# Substitutions in a nanobody against a DUF2789 protein

The starting design was a 116-residue nanobody directed at a DUF2789 domain-containing protein from Pseudomonadaceae.

Target sequence: MEMPIHKLSTLFDQLGLKSDPASIDAFIGSHMLPDGIKVSEAPFWSPSQAALLKEELLDDADWAPIVDELNERLHPRH

Starting nanobody: EVQLVESGGGLVQAGGSLGLSCSASGLTSRVNTMGWYRQAPGKQREFVARIYALGNANYADTVKGRFTISRDNAKNTVYLQMNSLKPEDTAVYYCSSETTSGVHYWGQGTLVTVSS

Structure prediction before any mutation:
């Protein structure tokens, strides 16, 4: 049985963050980004989190859409 | 190619402890999920524990509070510390990995026998 689980909660798990719906909403509400700043360049990531995003997730066909979802959630009106 | 090698299995008394390890080779990405599954005689393989790249872990309800998964990314090794073992924990334990492209890999398994 194949189980490819790529969604916002599993992205939060990969980044070492609490991944329940309430924690995700709280993270988003407290880490909104200004226009022109992509999630991969956000200042609130630890060095390990930033490296994971930049080096592994953005160029991965399975993860990139999930990272884009987080980016959208961190920027209102996209 | 990816190879997963389990070790640490053996015979242990109920109430005892045992540590398993799994050495991975050939993984090309740090974004992978490592885990443990088990298969008891006559049963289907079941999930035990999973650990993500930065250390978050999930556990099956049947092992929560007794088992701890951890990893050492520098060594590409995942560990399963099993405490308060019960006879129903008797199984072949398999290391697993899912790469960022969703492919699952399995080790050969290591037998854990818990005697009452």
């Amino acid at each position: 049985m194949e189980m490819p689980i790529h969604k916002l909660s599993t992205l939060f798990d990969q980044l070492g963050l609490k991944s329940d719906p309430a924690s995700i909403d709280a993270f988003i509400g407290s880490h909104m980004l200004p226009d022109g700043i992509k999630v991969s360049e956000a200042p609130f990531w630890s060095p390990s989190q930033a490296a994971l995003l930049k080096e592994e997730l953005l160029d991965d066909a399975d993860w990139a859409p999930i990272v884009d979802e987080l980016n959208e959630r961190l920027h209102p009106r996209h | 190619e990816v190879q997963l090698v389990e070790s640490g299995g053996g015979l242990v008394q109920a109430g005892g402890s045992l540590g398993l390890s799994c050495s991975a080779s050939g993984l090309t990405s740090r974004v992978n999920t490592m885990g443990w599954y088990r298969q008891a005689p006559g049963k289907q393989r079941e999930f035990v524990a999973r650990i993500y790249a930065l250390g978050n872990a999930n556990y099956a309800d049947t092992v929560k509070g007794r088992f701890t998964i951890s990893r050492d990314n520098a060594k590409n090794t995942v560990y399963l510390q099993m405490n308060s073992l019960k006879p129903e924990d008797t199984a072949v334990y398999y290391c697993s990995s899912e790469t960022t492209s969703g492919v699952h890999y399995w080790g050969q398994g290591t037998l854990v026998t818990v005697s009452s």

All structures and binding changes described here were computed, and none was measured. Residues are numbered sequentially along each chain, without an antibody numbering scheme.

The nanobody sat against a largely helical surface. In CDR1, Ser29 hydrogen-bonded to target Glu56 and Thr33 to target Gln14, while Val31 lay against target Leu52, Glu56, Leu57 and Trp63. In CDR2, Tyr52, Ala53 and Leu54 gathered around target Gln14, and Asn56 reached the loop beyond it. In CDR3, Thr100 met target His6, Asp60 and Trp63.

## Val31Glu, Tyr52Leu and Ser101Arg

Glutamate in place of Val31, leucine in place of Tyr52 and arginine in place of Ser101 produced much looser predicted binding than the starting design. No reliable pose emerged. Putting a carboxylate among hydrophobic residues and beside target Glu56 may have been costly, but the substitutions were not separated.

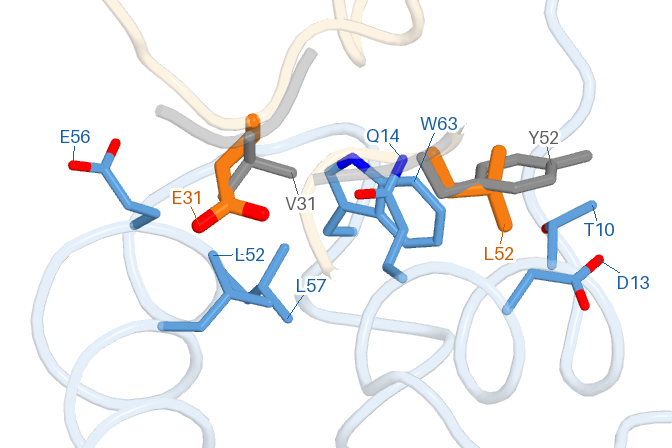
Glu31 and Leu52 overlaid on the earlier pose near target Gln14, Glu56 and Trp63, with old side chains gray, new ones orange and target residues blue. Only one of the repeated predictions is pictured each time, with dashes for its possible hydrogen bonds; a bond that most other predictions lack is treated as absent in the text.

## Val31Thr, Leu54Lys and Asn56Asp

With threonine in place of Val31, lysine in place of Leu54 and aspartate in place of Asn56, predicted binding fell sharply. The variant could not be placed confidently. Leu54 had nestled against target Gln14, Leu15, Ser48, Gln49 and Leu52, and making both it and Val31 polar plausibly weakened the hydrophobic contact.

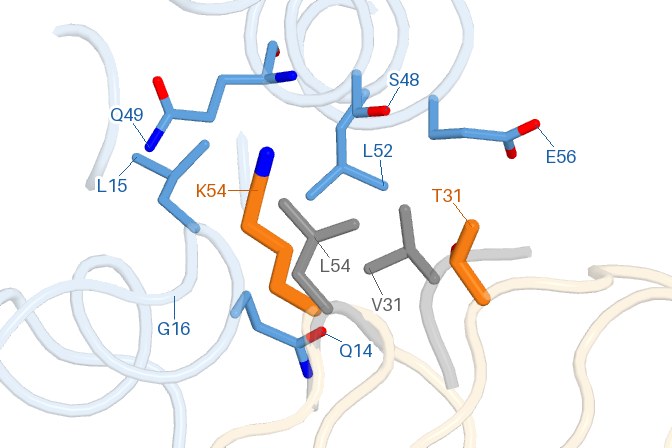
Lys54 and Thr31 overlaid on the earlier pose near target Leu15, Leu52 and Glu56.

## Tyr52Glu, Leu54Gln and Thr100Arg

The variant with glutamate in place of Tyr52, glutamine in place of Leu54 and arginine in place of Thr100 was predicted to bind far less strongly. Its position was uncertain. Tyr52 had rested on target Asp13 and Gln14, so charge repulsion was one possible cause among several.

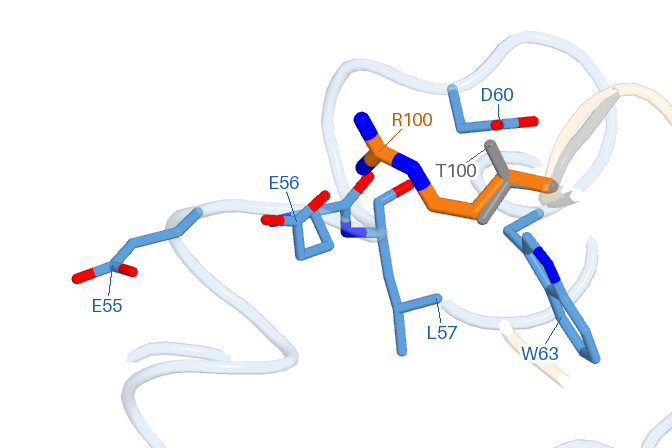
Arg100 overlaid on the earlier pose near target Asp60 and Trp63.

## Tyr52Leu, Leu54Arg and Asn56Ser

Leucine in place of Tyr52, arginine in place of Leu54 and serine in place of Asn56 were computed to be a large loss. The variant had no dependable pose. All three original side chains had touched the target, so no single substitution could be blamed.

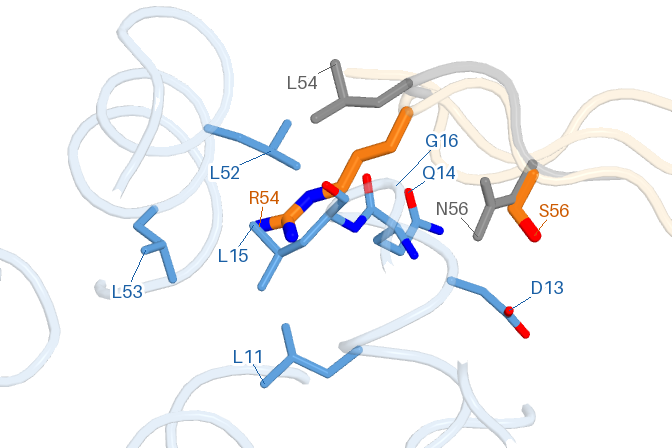
Arg54 and Ser56 overlaid on the earlier pose near target Leu15, Gly16 and Leu52.

## Leu54Ser

Serine in place of Leu54 produced looser predicted binding than the starting design, and the pose became uncertain. Small, polar serine presumably could not cover target Leu15 and Leu52 as leucine had.

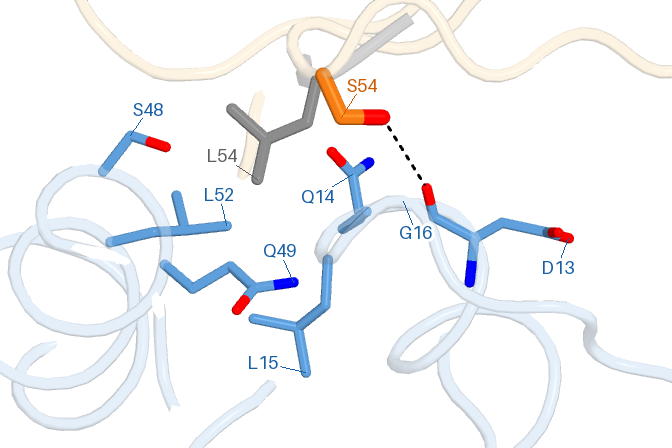
Ser54 in place of leucine, with target Leu15, Gln49 and Leu52.

## Glu98Asp

With aspartate in place of Glu98, predicted binding was essentially unaltered. Glutamate had grazed target Ile5, whereas aspartate lay against target Pro4. Elsewhere, Val31 lost contact with target Leu52, and Thr100 lost its backbone hydrogen bond to target His6. The starting design was retained.

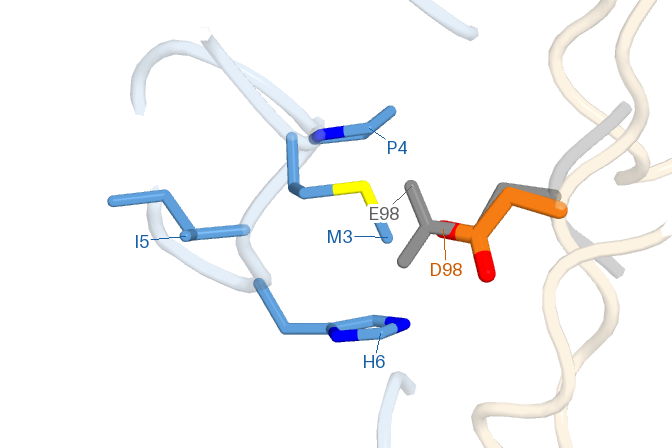
Asp98 in place of glutamate, with target Pro4, Ile5 and His6.

## Asn56Met

The variant with methionine in place of Asn56 was expected to bind far less strongly. No trustworthy pose was found. Asparagine had touched target Gly16 and hydrogen-bonded to the backbone of target Leu17, suggesting that this loop suited a short polar side chain better than a long nonpolar one.

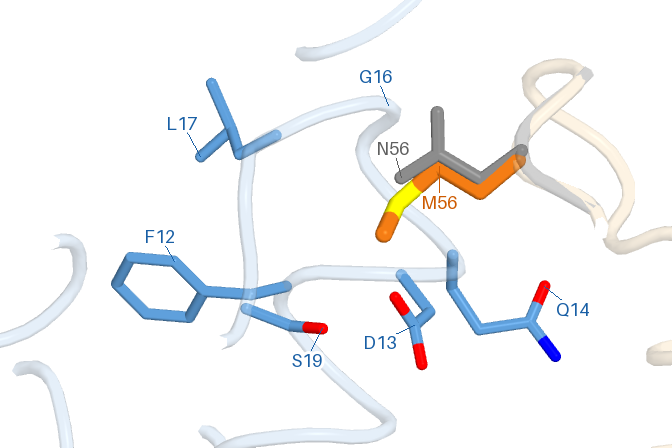
Met56 overlaid on the earlier pose near target Gly16 and Leu17.

## Val103Thr

Threonine in place of Val103 was a predicted gain. Neither residue at this CDR3 position touched the target consistently, so the effect was probably indirect.

Ser29 gained a hydrogen bond to target Asp60, while Thr100 lost its own. Asn56 moved its hydrogen bond from the backbone of target Leu17 to that of Asp13, and Val31 lost contact with target Leu52. These exchanges did not clearly explain the gain. The variant became the best design so far.

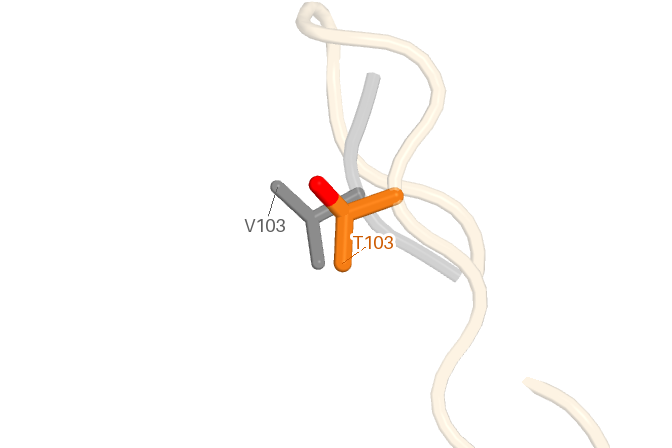
Thr103 with the old binder overlaid on the new pose, and no target residue close enough to draw.

## Tyr52His

Histidine in place of Tyr52 produced tighter predicted binding than the best design so far. Both rings lay against target Asp13 and Gln14. The smaller imidazole may have fitted this polar surface better, though the unchanged contacts did not establish why. His52 was carried forward with Thr103.

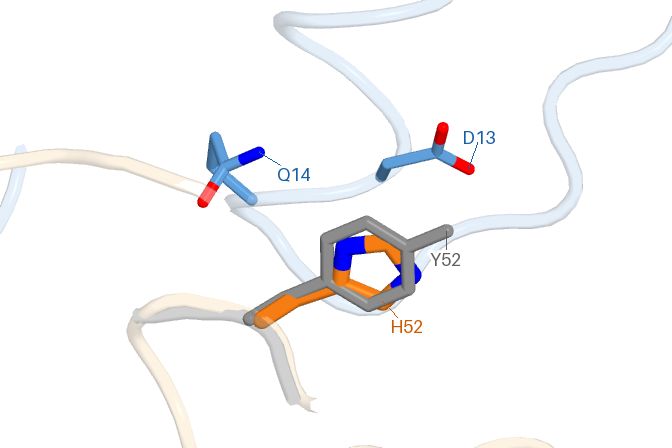
His52 in place of tyrosine, with target Asp13 and Gln14.

## Thr33Tyr

With tyrosine in place of Thr33, predicted binding was greatly reduced, and the pose was unreliable. Threonine had hydrogen-bonded to target Gln14. A bulky ring probably could not present its hydroxyl at the same spot and may have crowded that residue.

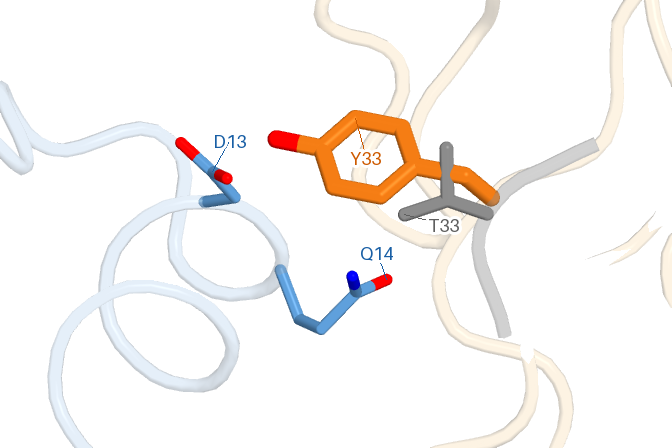
Tyr33 overlaid on the earlier pose near target Asp13 and Gln14.

## Ser29Asn

The variant with asparagine in place of Ser29 was predicted to bind less strongly than the best design so far. Serine by then hydrogen-bonded to target Asp60 and Trp63, whereas asparagine only brushed target Asp60 and Asp62. Losing those bonds likely mattered in this setting.

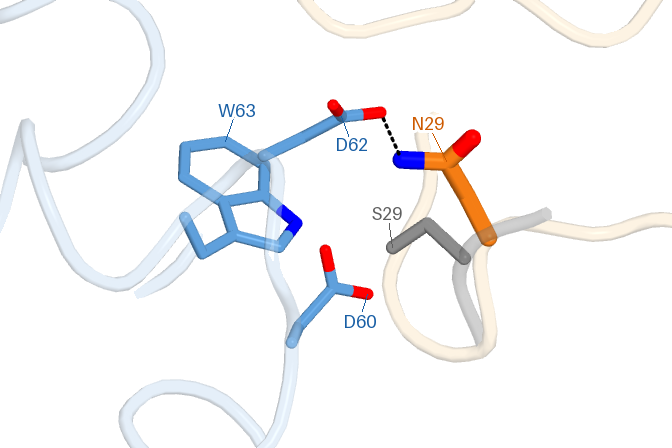
Asn29 in place of serine, with target Asp60, Asp62 and Trp63.

## Ser29Thr

Threonine in place of Ser29 was a large predicted loss. Despite keeping a hydroxyl, it made no lasting contact with the target, and the nanobody shifted. Its extra methyl group may have obstructed the geometry serine had used to reach target Asp60 and Trp63.

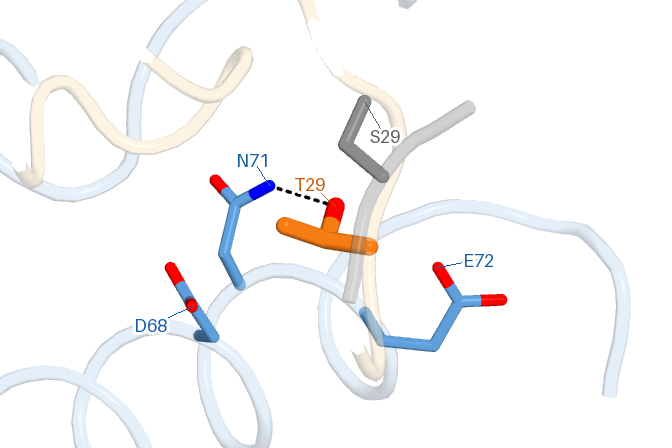
Thr29 with the old binder overlaid on the new pose, near target Asp68, Asn71 and Glu72.

## Ser29Asn, Asn58Asp and Thr100Pro

Asparagine in place of Ser29, aspartate in place of Asn58 and proline in place of Thr100 produced tighter predicted binding. Asn29 now hydrogen-bonded to target Asp60 and Asp62. Thr100 had rested on target Trp63 and Ile66, while proline lay against Asp62 and Trp63 and made a backbone hydrogen bond to target Thr10. Position 58 stayed clear of the target.

Because Asn29 alone had been unfavorable, the gain apparently needed at least one of its companions. Proline may have stiffened CDR3 helpfully, but it was never tried alone. All three were carried forward.

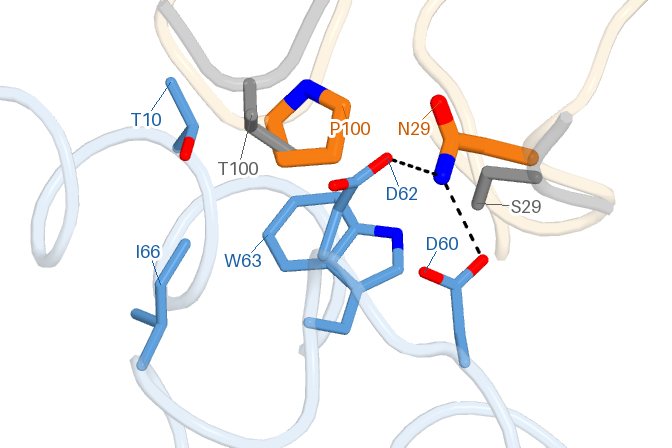
Pro100 and Asn29 with target Thr10, Asp60, Asp62 and Trp63.

## Asn29Tyr, Arg30Tyr and Leu54Gln

With tyrosine in place of both Asn29 and Arg30, and glutamine in place of Leu54, predicted binding dropped steeply. No convincing pose remained. The variant gave up the side chains behind two hydrogen bonds, a salt bridge from Arg30 to target Glu56, and a hydrophobic contact. Any of these could have mattered.

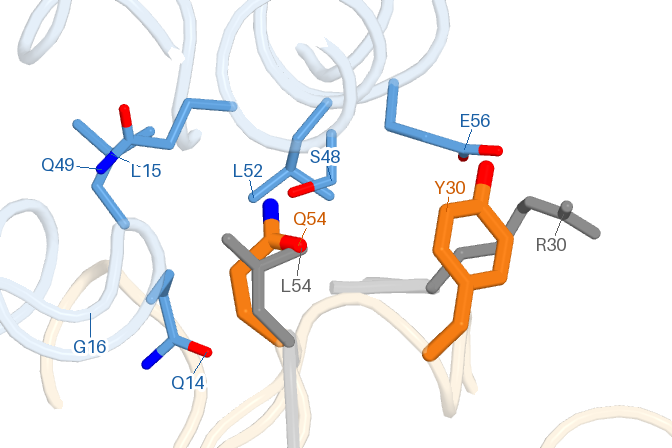
Gln54 and Tyr30 overlaid on the earlier pose near target Leu15, Leu52 and Glu56.

## Gly102Val

The variant with valine in place of Gly102 was expected to bind about as strongly as the best design so far. Glycine had only skimmed target Thr10, and valine made no consistent contact. Pro100 lost its hydrogen bond to Thr10 at no apparent cost. Glycine was retained.

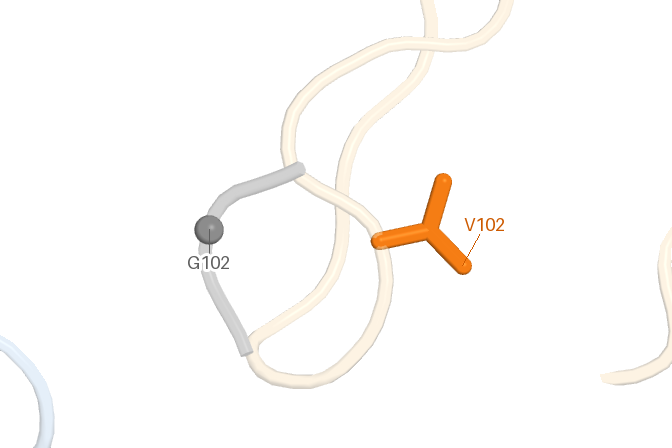
Val102 with the old binder overlaid on the new pose, and no target residue close enough to draw.

## Thr33Glu, Glu98Leu and Ser101Ala

Glutamate in place of Thr33, leucine in place of Glu98 and alanine in place of Ser101 were a large computed loss. The binding position was unresolved. Glu98 and Ser101 had made only glancing contacts, so removing the Thr33 hydroxyl that bonded to target Gln14 was the likeliest cause, though it was not isolated.

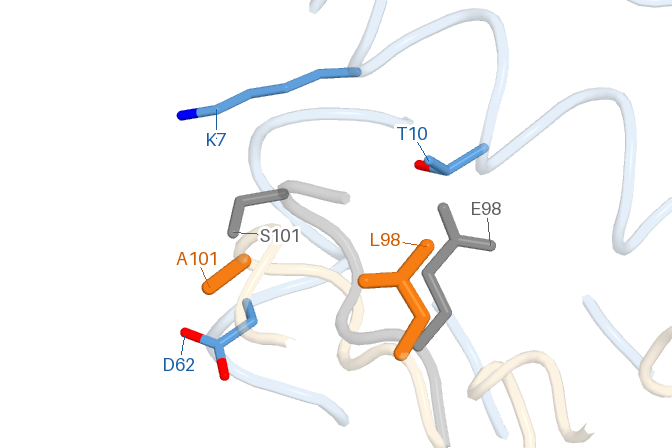
Ala101 and Leu98 overlaid on the earlier pose near target Lys7, Thr10 and Asp62.

## Arg30Asn, Leu54Arg and Pro100Val

Asparagine in place of Arg30, arginine in place of Leu54 and valine in place of Pro100 produced much looser predicted binding. No credible pose was obtained. The charge facing target Glu56, the leucine on the hydrophobic patch and the ring against target Trp63 all disappeared together, leaving their individual costs unknown.

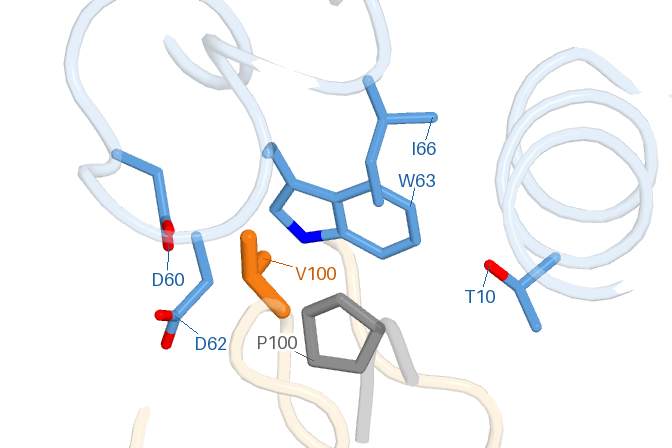
Val100 overlaid on the earlier pose near target Thr10, Asp62 and Trp63.

## Glu98Asp in the updated design

With aspartate in place of Glu98, predicted binding was about unchanged. The shorter side chain lost a marginal contact with target Thr10, and the Pro100 hydrogen bond to that residue also vanished. Neither seemed essential, and glutamate was kept.

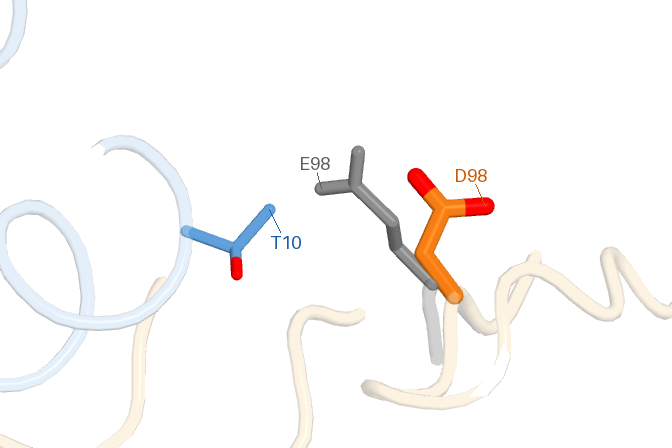
Asp98 in place of glutamate, with target Thr10.

## Glu98Arg

The variant with arginine in place of Glu98 was predicted to bind about as strongly as the best design so far. It exchanged the slight contact with target Thr10 for a salt bridge to target Asp13. Ion pairs at an interface edge compete with water, which may explain the lack of benefit. It was not adopted.

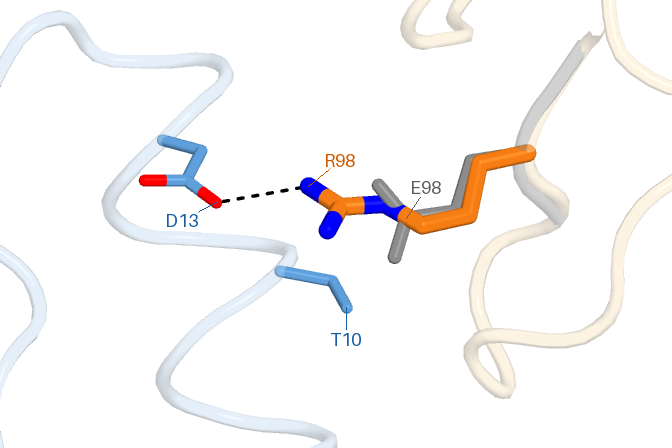
Arg98 in place of glutamate, with target Thr10 and Asp13.

## The final design and what the target favors

The best design overall carried Asn29, His52, Asp58, Pro100 and Thr103. It was predicted to bind far better than the starting design, with moderate confidence in the modelled interface.

Final nanobody: EVQLVESGGGLVQAGGSLGLSCSASGLTNRVNTMGWYRQAPGKQREFVARIHALGNADYADTVKGRFTISRDNAKNTVYLQMNSLKPEDTAVYYCSSETPSGTHYWGQGTLVTVSS

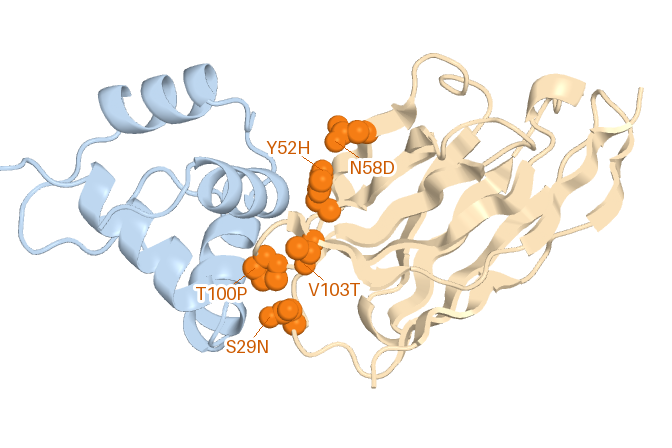
The final complex, with the target pale blue, the binder pale orange and side chains that differ from the start as orange spheres.

The predictions favored hydrophobic side chains over the target's nonpolar patch: Leu54 on target Leu15 and Leu52, and Val31 on target Leu52, Leu57 and Trp63. Every polar replacement at these positions came with weaker predicted binding, although only Ser54 was tried alone.

Around target Asp13 and Gln14, they favored compact polar groups: the Thr33 hydroxyl, the His52 ring and the Asn56 amide, supported by a backbone hydrogen bond from Ala53. On the acidic side, Arg30 paired with target Glu56 and Asn29 with target Asp60 and Asp62. Asn29 was favored only in combination with Asp58 and Pro100, the latter resting on target Trp63.

Away from these contacts, Thr103 helped for unclear reasons, while single substitutions at positions 98 and 102 changed little. The predictions argued against bulk at position 33, a long nonpolar chain at 56, threonine at 29 and giving up the leucine at 54 for a polar residue.